The starting design was a 69-residue, three-helix minibinder that lay with its second and third helices against a bacterial DUF985 domain-containing protein. All structures and binding effects described here were computed, not measured.

Target sequence: MTADEVIALLGLVPHPEGGHFRETFRDPTEVAPGRAASTAIYFLLAKGERSHWHRVDAAEVWHWHGGAPLRLSVAADRATPETVTLGQNLAAGERPQAVVPAHAWQAAESLGDWTLVGCTVAPGFSFETFELAPPDFAP

Starting design: MSEEKKKEIEELIKELSEARKKYLKKSKKEYGKRIAENMKLLEEALRDERQMEIYIDMAKFYIKLVRSQ

This is the structural model for those sequences.
């Protein structure tokens, strides 16, 4: 399957950070007024696309689902970015899951034609507390 | 969908249109296409509420982003 076929099949739409997403779950349980206990999305990055540096006020877990491996970069406040490769080849050091701590900068790119991940956020995601870095930002 | 929510969506579409024009006028095209797509998604939300709240949330983000530039 091509990236465009996956986008069409799953009903994915452009995300402000780059790539395409669809919210698949928003917990009806709330941990505060208007704040869901958790959320989940599908997220797809195609070749040449980048999830640009962004941060959220909650921990986020990336779950590799298919396609090529994905390079996830994480930078805690004022720290040098560290990377993890999301994928299924455990022997090569790939891991199917990674946690980004609340308030840490994160960015990502596919290492092939496309990568599909799940992203879960708890407490639930909101664009109100989502911060997208300027285009020329590097931590 | 309530009449209040429908009016909110219609107003956000107008605000996104103005934000897109302002953004393109600055010769910064990074989000113009994404803003245009959000307008389409809000139009769809008038007929299918399943993703309505996340599209509204996203629209407010783009409007704030353009206004802060």

On binder helix 3, Ile54, Met58, Phe61 and Tyr62 covered a nonpolar patch formed by target Pro16, Phe21, Phe127, Phe130 and Leu132, while binder Asp57 hydrogen-bonded to target Ser126 and the backbone of Phe127. On helix 2, Tyr31, Glu37 and Leu41 rested against target Leu132, Pro14 and Val13 respectively, and binder Arg34 hydrogen-bonded to the backbone of target Pro16. Between these helices, Gln51 lay along target Arg22 and hydrogen-bonded to the backbone of target Glu23.

## Mutant 1

Gln51Arg with Tyr62Glu came out behind the starting design in the prediction. Arg51 gave up the glutamine's contacts with target Arg22 and Glu23 and only grazed Arg26. Glu62 scarcely reached target Pro16, where the tyrosine had rested. Aromatic rings pair well with proline, so either mutation could have been costly.

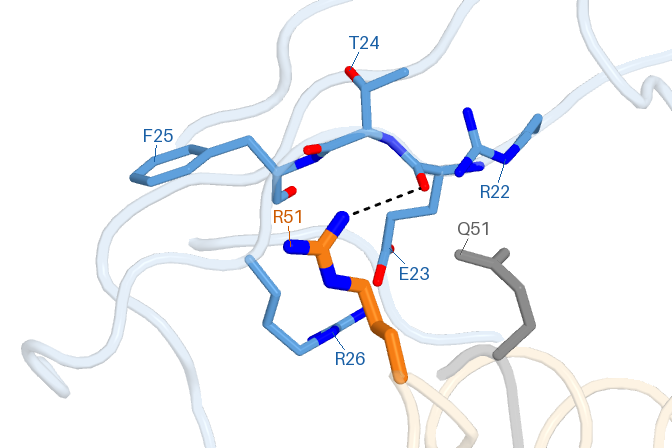
Gln51Arg near target Arg22, Glu23 and Arg26, with the old side chain gray, the new one orange and the target's residues blue. In every panel, a dashed line is a polar contact in that particular model; the description keeps to bonds found in a majority of the models.

## Mutant 2

Met58Leu, in helix 3, was expected to hurt binding. Leucine still met target Pro16 and Phe127 but not Phe21, and binder Phe61 lost its contact with target Leu132. Methionine's longer, unbranched chain probably spanned this patch better.

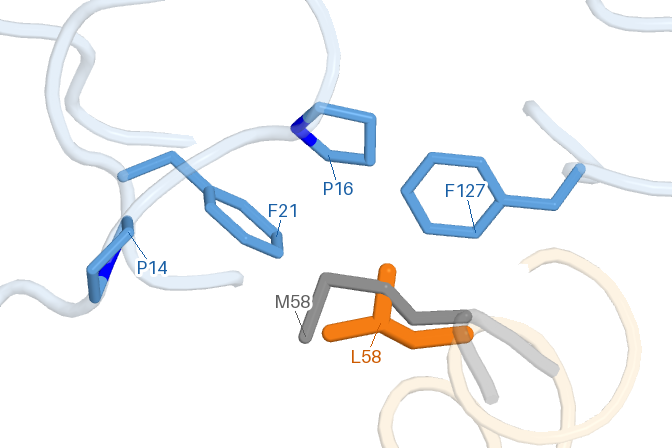
Met58Leu among target Pro16, Phe21 and Phe127.

## Mutant 3

Leu41Phe and Tyr62Phe together fell far behind in the prediction. Phe41 reached target Pro14 as well as Val13, and Phe62 stayed on target Pro16. However, binder Glu37 lost its contact with target Pro14, and binder Asp57 its hydrogen bond to target Ser126. The bulkier residue at 41 may have shifted the binder, though the missing hydroxyl at 62 could also have mattered.

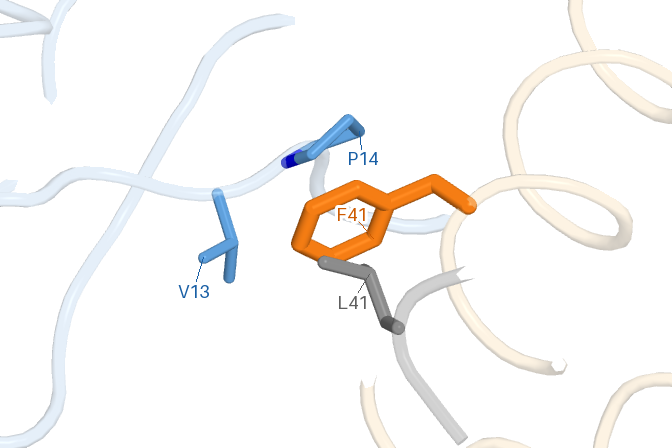
Leu41Phe beside target Val13 and Pro14, with the old binder laid onto the new pose.

## Mutant 4

The prediction put Leu41Glu behind the starting design. Glutamate kept this helix 2 position in contact with target Val13, so the likely cost was chemical: a carboxylate gains little from a nonpolar neighbor to repay the water it sheds.

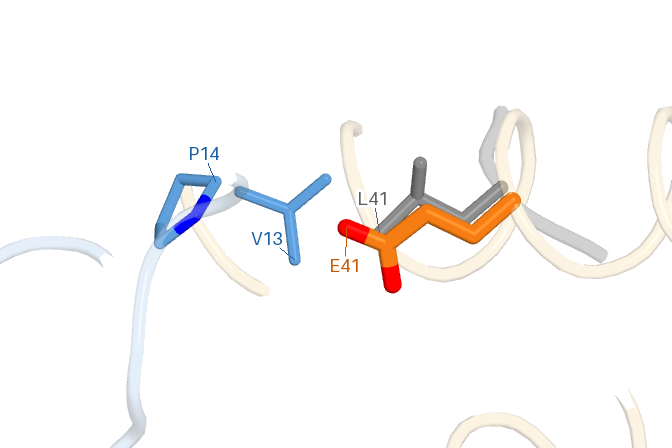
Leu41Glu beside target Val13 and Pro14.

## Mutant 5

Glu18Lys and Arg20Tyr in helix 1, with Met52Tyr and Tyr55Ala in helix 3, were expected to hurt. Of these positions only Tyr55 had brushed the target, at Val13, and alanine fell short of it. Binder Asp57 also lost its hydrogen bonds to target Ser126 and Phe127, suggesting an indirect effect that could not be assigned to one mutation.

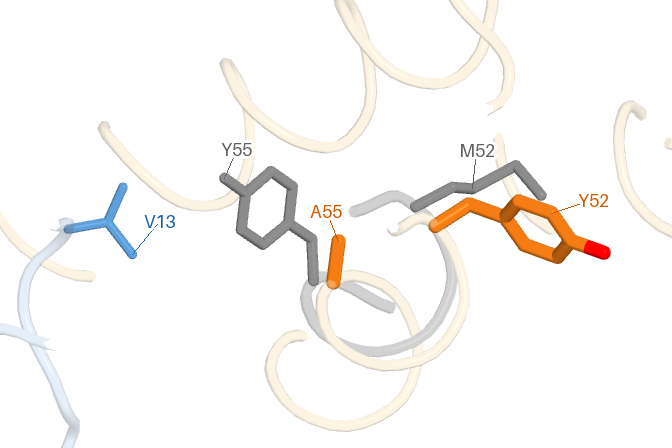
Tyr55Ala and Met52Tyr, shown with target Val13.

## Mutant 6

Combining Tyr31Val, Arg34Thr, Phe61His and Tyr62Trp left the mutant far behind in the prediction. It could not be placed reliably on the target. The original residues had gathered around target Pro16 and Leu132. Threonine may have been too short for the arginine's hydrogen bond, and histidine too polar for the phenylalanine's surroundings.

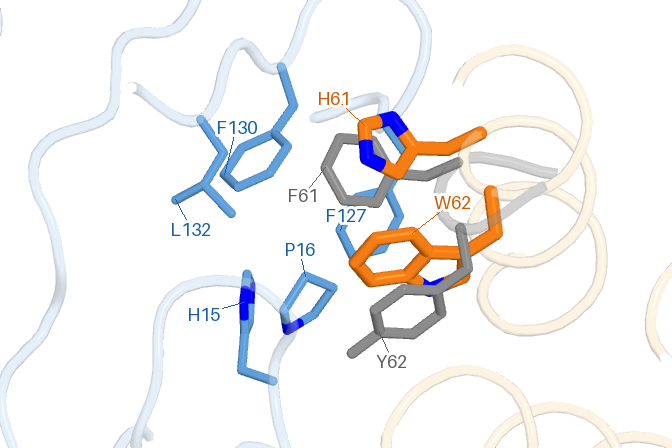
Phe61His and Tyr62Trp, shown with target Pro16, Phe127, Phe130 and Leu132.

## Mutant 7

Tyr31Met, in helix 2, came out ahead in the prediction and became the best design so far, the base for the next mutants. Tyrosine had leaned on target Leu132, whereas methionine only skimmed Leu132 and Pro16. These light contacts did not explain the gain, although a flexible chain may have been easier to accommodate than a ring.

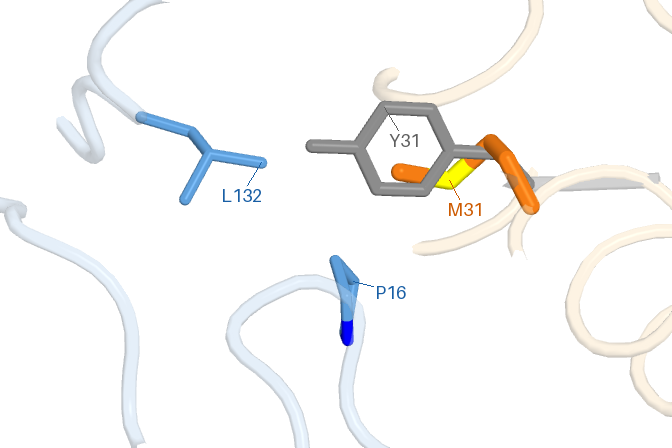
Tyr31Met near target Pro16 and Leu132.

## Mutant 8

Met31Lys with Gln51Arg was expected to hurt greatly relative to the Met31 design. Lys31 made no lasting contact with the target, and Arg51 traded target Arg22 and Glu23 for a faint touch on Thr24. Binder Ile54 also left target Phe21 for Glu23 and Phe125. Positive charge may have suited neither the nonpolar surface near position 31 nor the target arginines near 51.

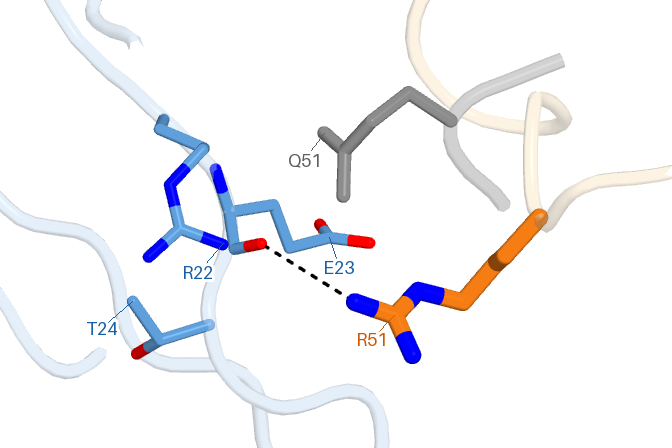
Gln51Arg near target Arg22, Glu23 and Thr24.

## Mutant 9

Leu41Ile came out far behind in the prediction. Isoleucine still met target Val13, and binder Tyr55 gained contacts with target Val13 and Phe21, but binder Gln51 lost its hydrogen bond to target Glu23. Branching closer to the backbone may have changed how helix 2 sat, though the contacts hardly accounted for so large an effect.

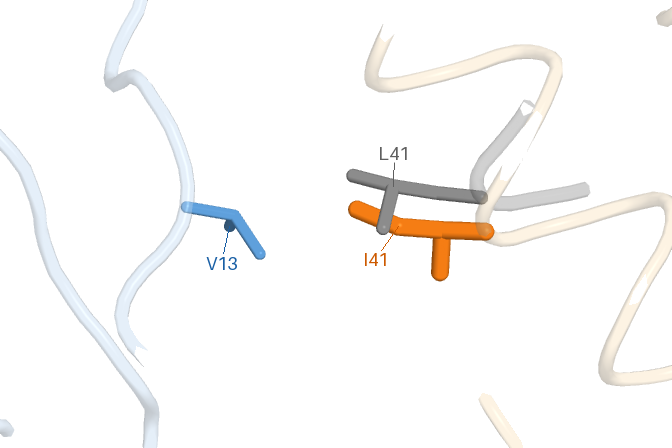
Leu41Ile beside target Val13.

## Mutant 10

Arg34Leu, Glu37Arg, Met58Leu and Tyr62Phe were together expected to hurt severely, and no dependable binding arrangement emerged. Leucine at 34 could not donate the arginine's hydrogen bond to target Pro16, and Met58Leu had already been unfavorable alone. The effects of the other mutations, facing target Pro14 and Pro16, could not be separated.

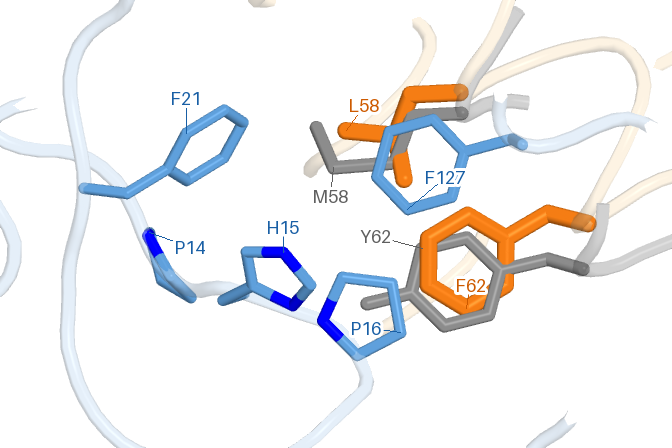
Met58Leu and Tyr62Phe, shown with target Pro16, Phe21 and Phe127.

## Mutant 11

With Leu41Glu and Phe61Tyr, the mutant fell behind the best design so far in the prediction. Glu41 stayed against target Val13. Tyr61 kept target Pro16, Phe127 and Phe130 but lost Leu132. Since Leu41Glu had been unfavorable by itself, the cost of the added hydroxyl, if any, remained uncertain.

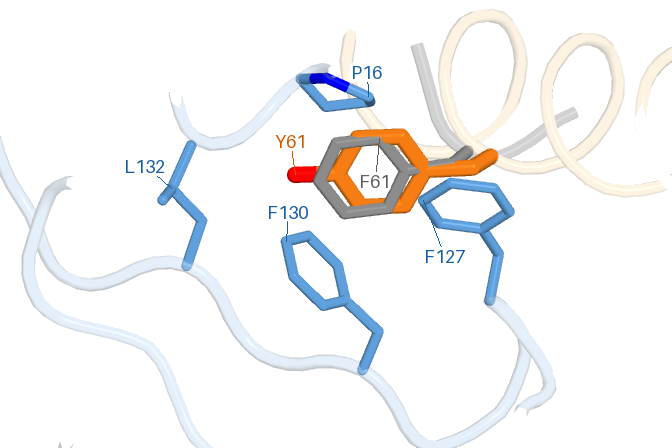
Phe61Tyr among target Pro16, Phe127, Phe130 and Leu132.

## Mutant 12

The prediction placed the combination of Lys28Ile, Gln51Tyr, Met58Tyr and Tyr62Met far behind. Its position on the target was unresolved. Binder Lys28 had only brushed target Pro135 from a loop, but the others had made firmer contacts. A rigid tyrosine at 58 may have fitted poorly among target Pro16, Phe21 and Phe127, just as position 62 lost its ring.

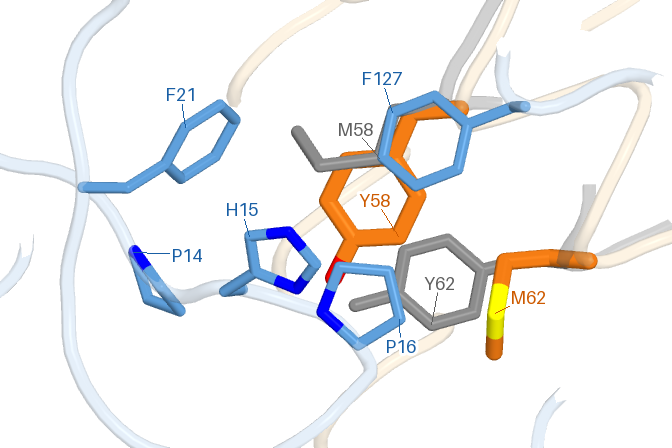
Met58Tyr and Tyr62Met, shown with target Pro16, Phe21 and Phe127.

## Mutant 13

Glu37Ala, Gln51Arg, Ile54Val and Tyr62Phe were expected to hurt greatly as a set. Ala37 and Phe62 preserved the contacts with target Pro14 and Pro16. Arg51 had no stable partner on the target, and the shorter Val54 met target Glu23 and Phe127 but no longer Phe21. The contacts pointed toward positions 51 and 54 without isolating either.

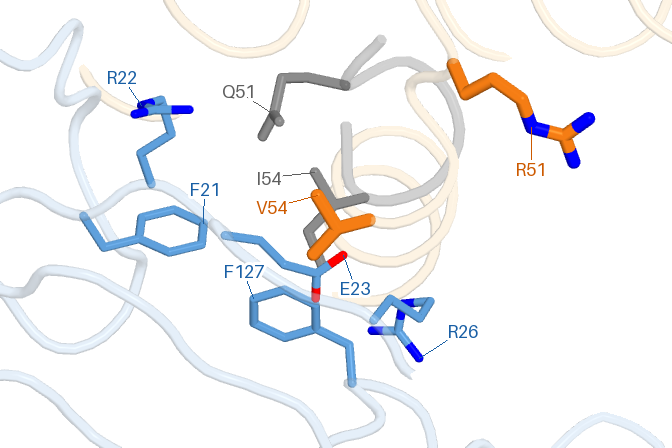
Ile54Val and Gln51Arg near target Phe21, Arg22, Glu23 and Phe127.

## Mutant 14

On its own, Ile54Ala came out behind in the prediction. Isoleucine had reached from helix 3 to the rings of target Phe21 and Phe127, while alanine merely grazed target Glu23. The loss of buried nonpolar surface was the likely cause.

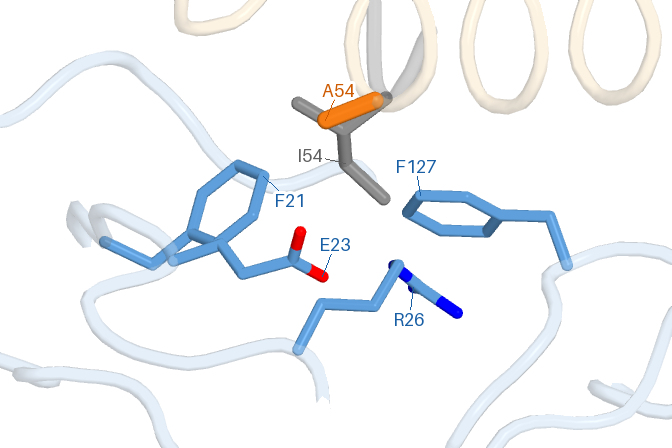
Ile54Ala near target Phe21, Glu23 and Phe127.

## Mutant 15

Pairing Arg34Thr with Phe61Ile was expected to hurt severely, and the binder found no well-defined place on the target. Both the arginine that bonded to target Pro16 and the ring lodged among target Pro16, Phe127, Phe130 and Leu132 were gone. The shorter, branched replacements probably lacked the reach for these roles.

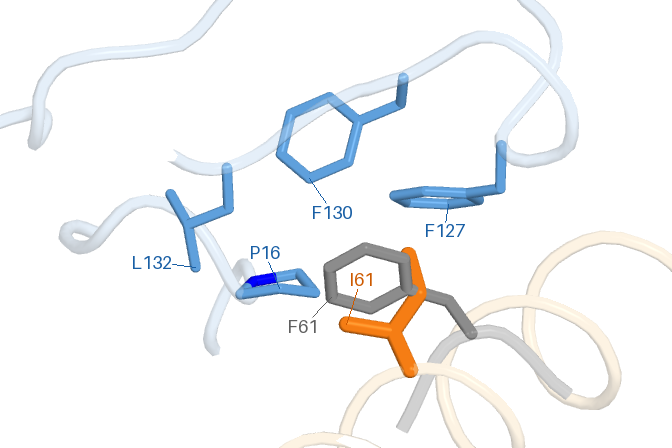
Phe61Ile, shown with target Pro16, Phe127, Phe130 and Leu132.

## Mutant 16

The mutant carrying Lys28Trp, Asp57Val, Met58Tyr and Tyr62Thr came out far behind in the prediction. Its placement was too uncertain for new contacts to be read. The mutations rebuilt much of the helix 3 face that had covered target Phe127, Phe21 and Pro16. Valine and threonine are also weak helix formers, which may have added to the cost.

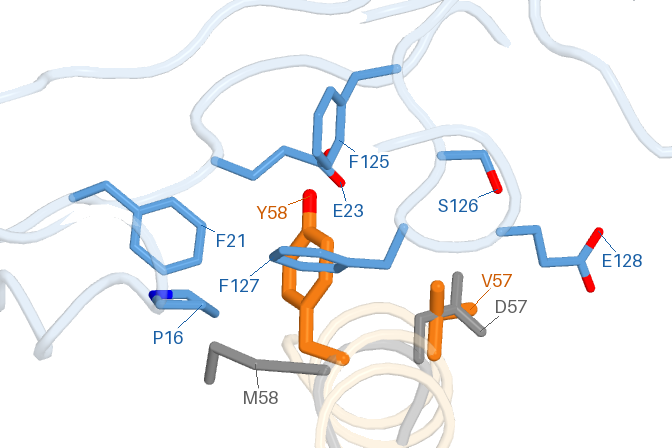
Met58Tyr and Asp57Val near target Pro16, Phe21, Ser126 and Phe127, with the mutant laid onto the earlier design's pose.

## Mutant 17

Arg34Glu and Met58Val were together expected to hurt greatly, and they yielded no trustworthy model of the complex. Glutamate could not replace arginine as a hydrogen-bond donor to target Pro16. Valine was shorter still than the leucine that had missed target Phe21 from position 58, so both mutations plausibly contributed.

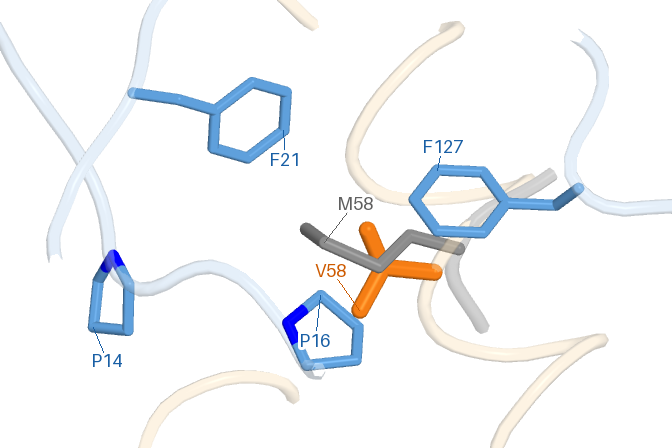
Met58Val, shown with target Pro16, Phe21 and Phe127.

## Mutant 18

Glu37Ala with Arg50Asp came out ahead in the prediction, and both joined Met31 in the best design so far. In the binder loop, Arg50 had made no lasting target contact, whereas Asp50 formed a salt bridge with target Arg22. Ala37 kept the contact with target Pro14. Binder Arg34 also settled against target Pro16, and binder Ile54 exchanged target Phe127 for Glu23. Replacing a like charge with a complementary one was the likeliest source of the gain, although neither mutation was tested alone.

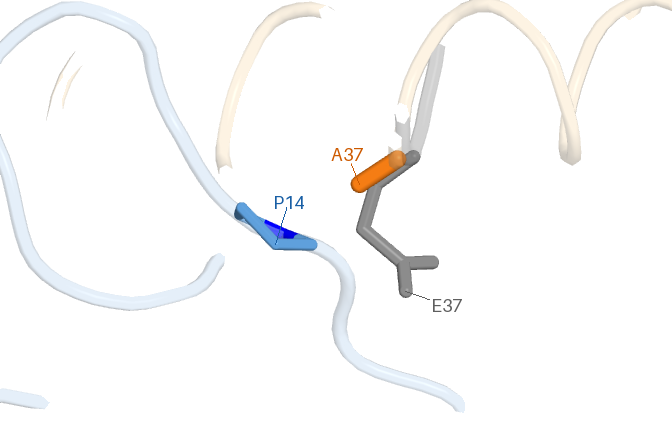
Glu37Ala beside target Pro14.

## Mutant 19

Lys28Asn in a loop, Ala36Lys and Ala45Ser in helix 2, and Glu53Asp in helix 3 were together expected to help, and all were kept. None of these positions held a steady contact with the target before or after, so the interface offered no explanation.

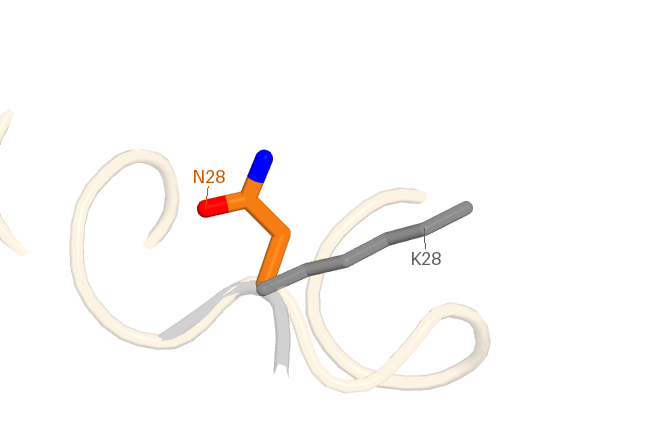
Lys28Asn, with no target residue close enough to be drawn.

## The resulting design

Mutant 19 was the best design overall and came out far ahead of the start in the prediction. It carried Lys28Asn, Tyr31Met, Ala36Lys, Glu37Ala, Ala45Ser, Arg50Asp and Glu53Asp.

Final design: MSEEKKKEIEELIKELSEARKKYLKKSNKEMGKRIKANMKLLEESLRDEDQMDIYIDMAKFYIKLVRSQ

Its confidently modelled interface retained the nonpolar core and added the salt bridge from binder Asp50, along with a hydrogen bond from binder Gln69 to the backbone of target Leu132. Binder Gln51 still lay along target Arg22, though the original hydrogen bonds of binder Gln51 and Asp57 were no longer evident.

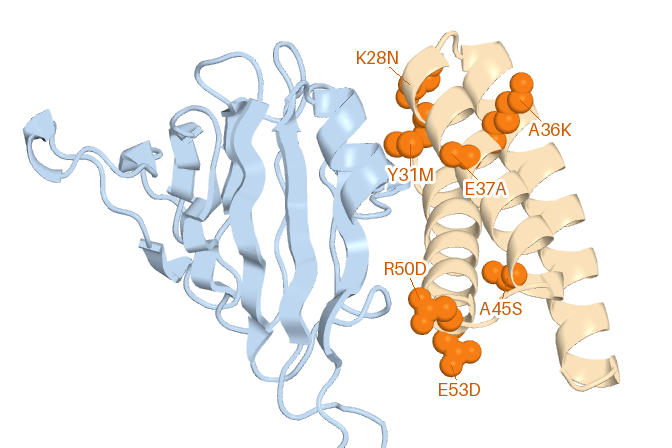
The whole final complex, with the target pale blue, the binder pale orange and the side chains that differ from the start as orange spheres.

## What the target wanted

The predictions favored a closely fitted nonpolar face on the binder: a side chain of isoleucine's bulk at 54 against target Phe21, a long, flexible methionine at 58 across target Pro16, Phe21 and Phe127, and leucine at 41 on target Val13. They also favored keeping binder Phe61 in the nonpolar patch, Tyr62 against target Pro16 and Arg34 as a donor to its backbone, although these were changed only in combinations. At the rim, they preferred methionine to tyrosine at 31, accepted alanine at 37, and favored an acidic residue at 50 and glutamine at 51 beside target Arg22.

The changes to avoid were cutting position 54 down to alanine, replacing Met58 with a branched or aromatic residue, and altering the shape or charge of Leu41. Every mutant with arginine at 51 also fell behind. At positions 41 and 58, even conservative nonpolar exchanges were expected to weaken binding, suggesting that this surface demanded a matching shape as well as hydrophobicity.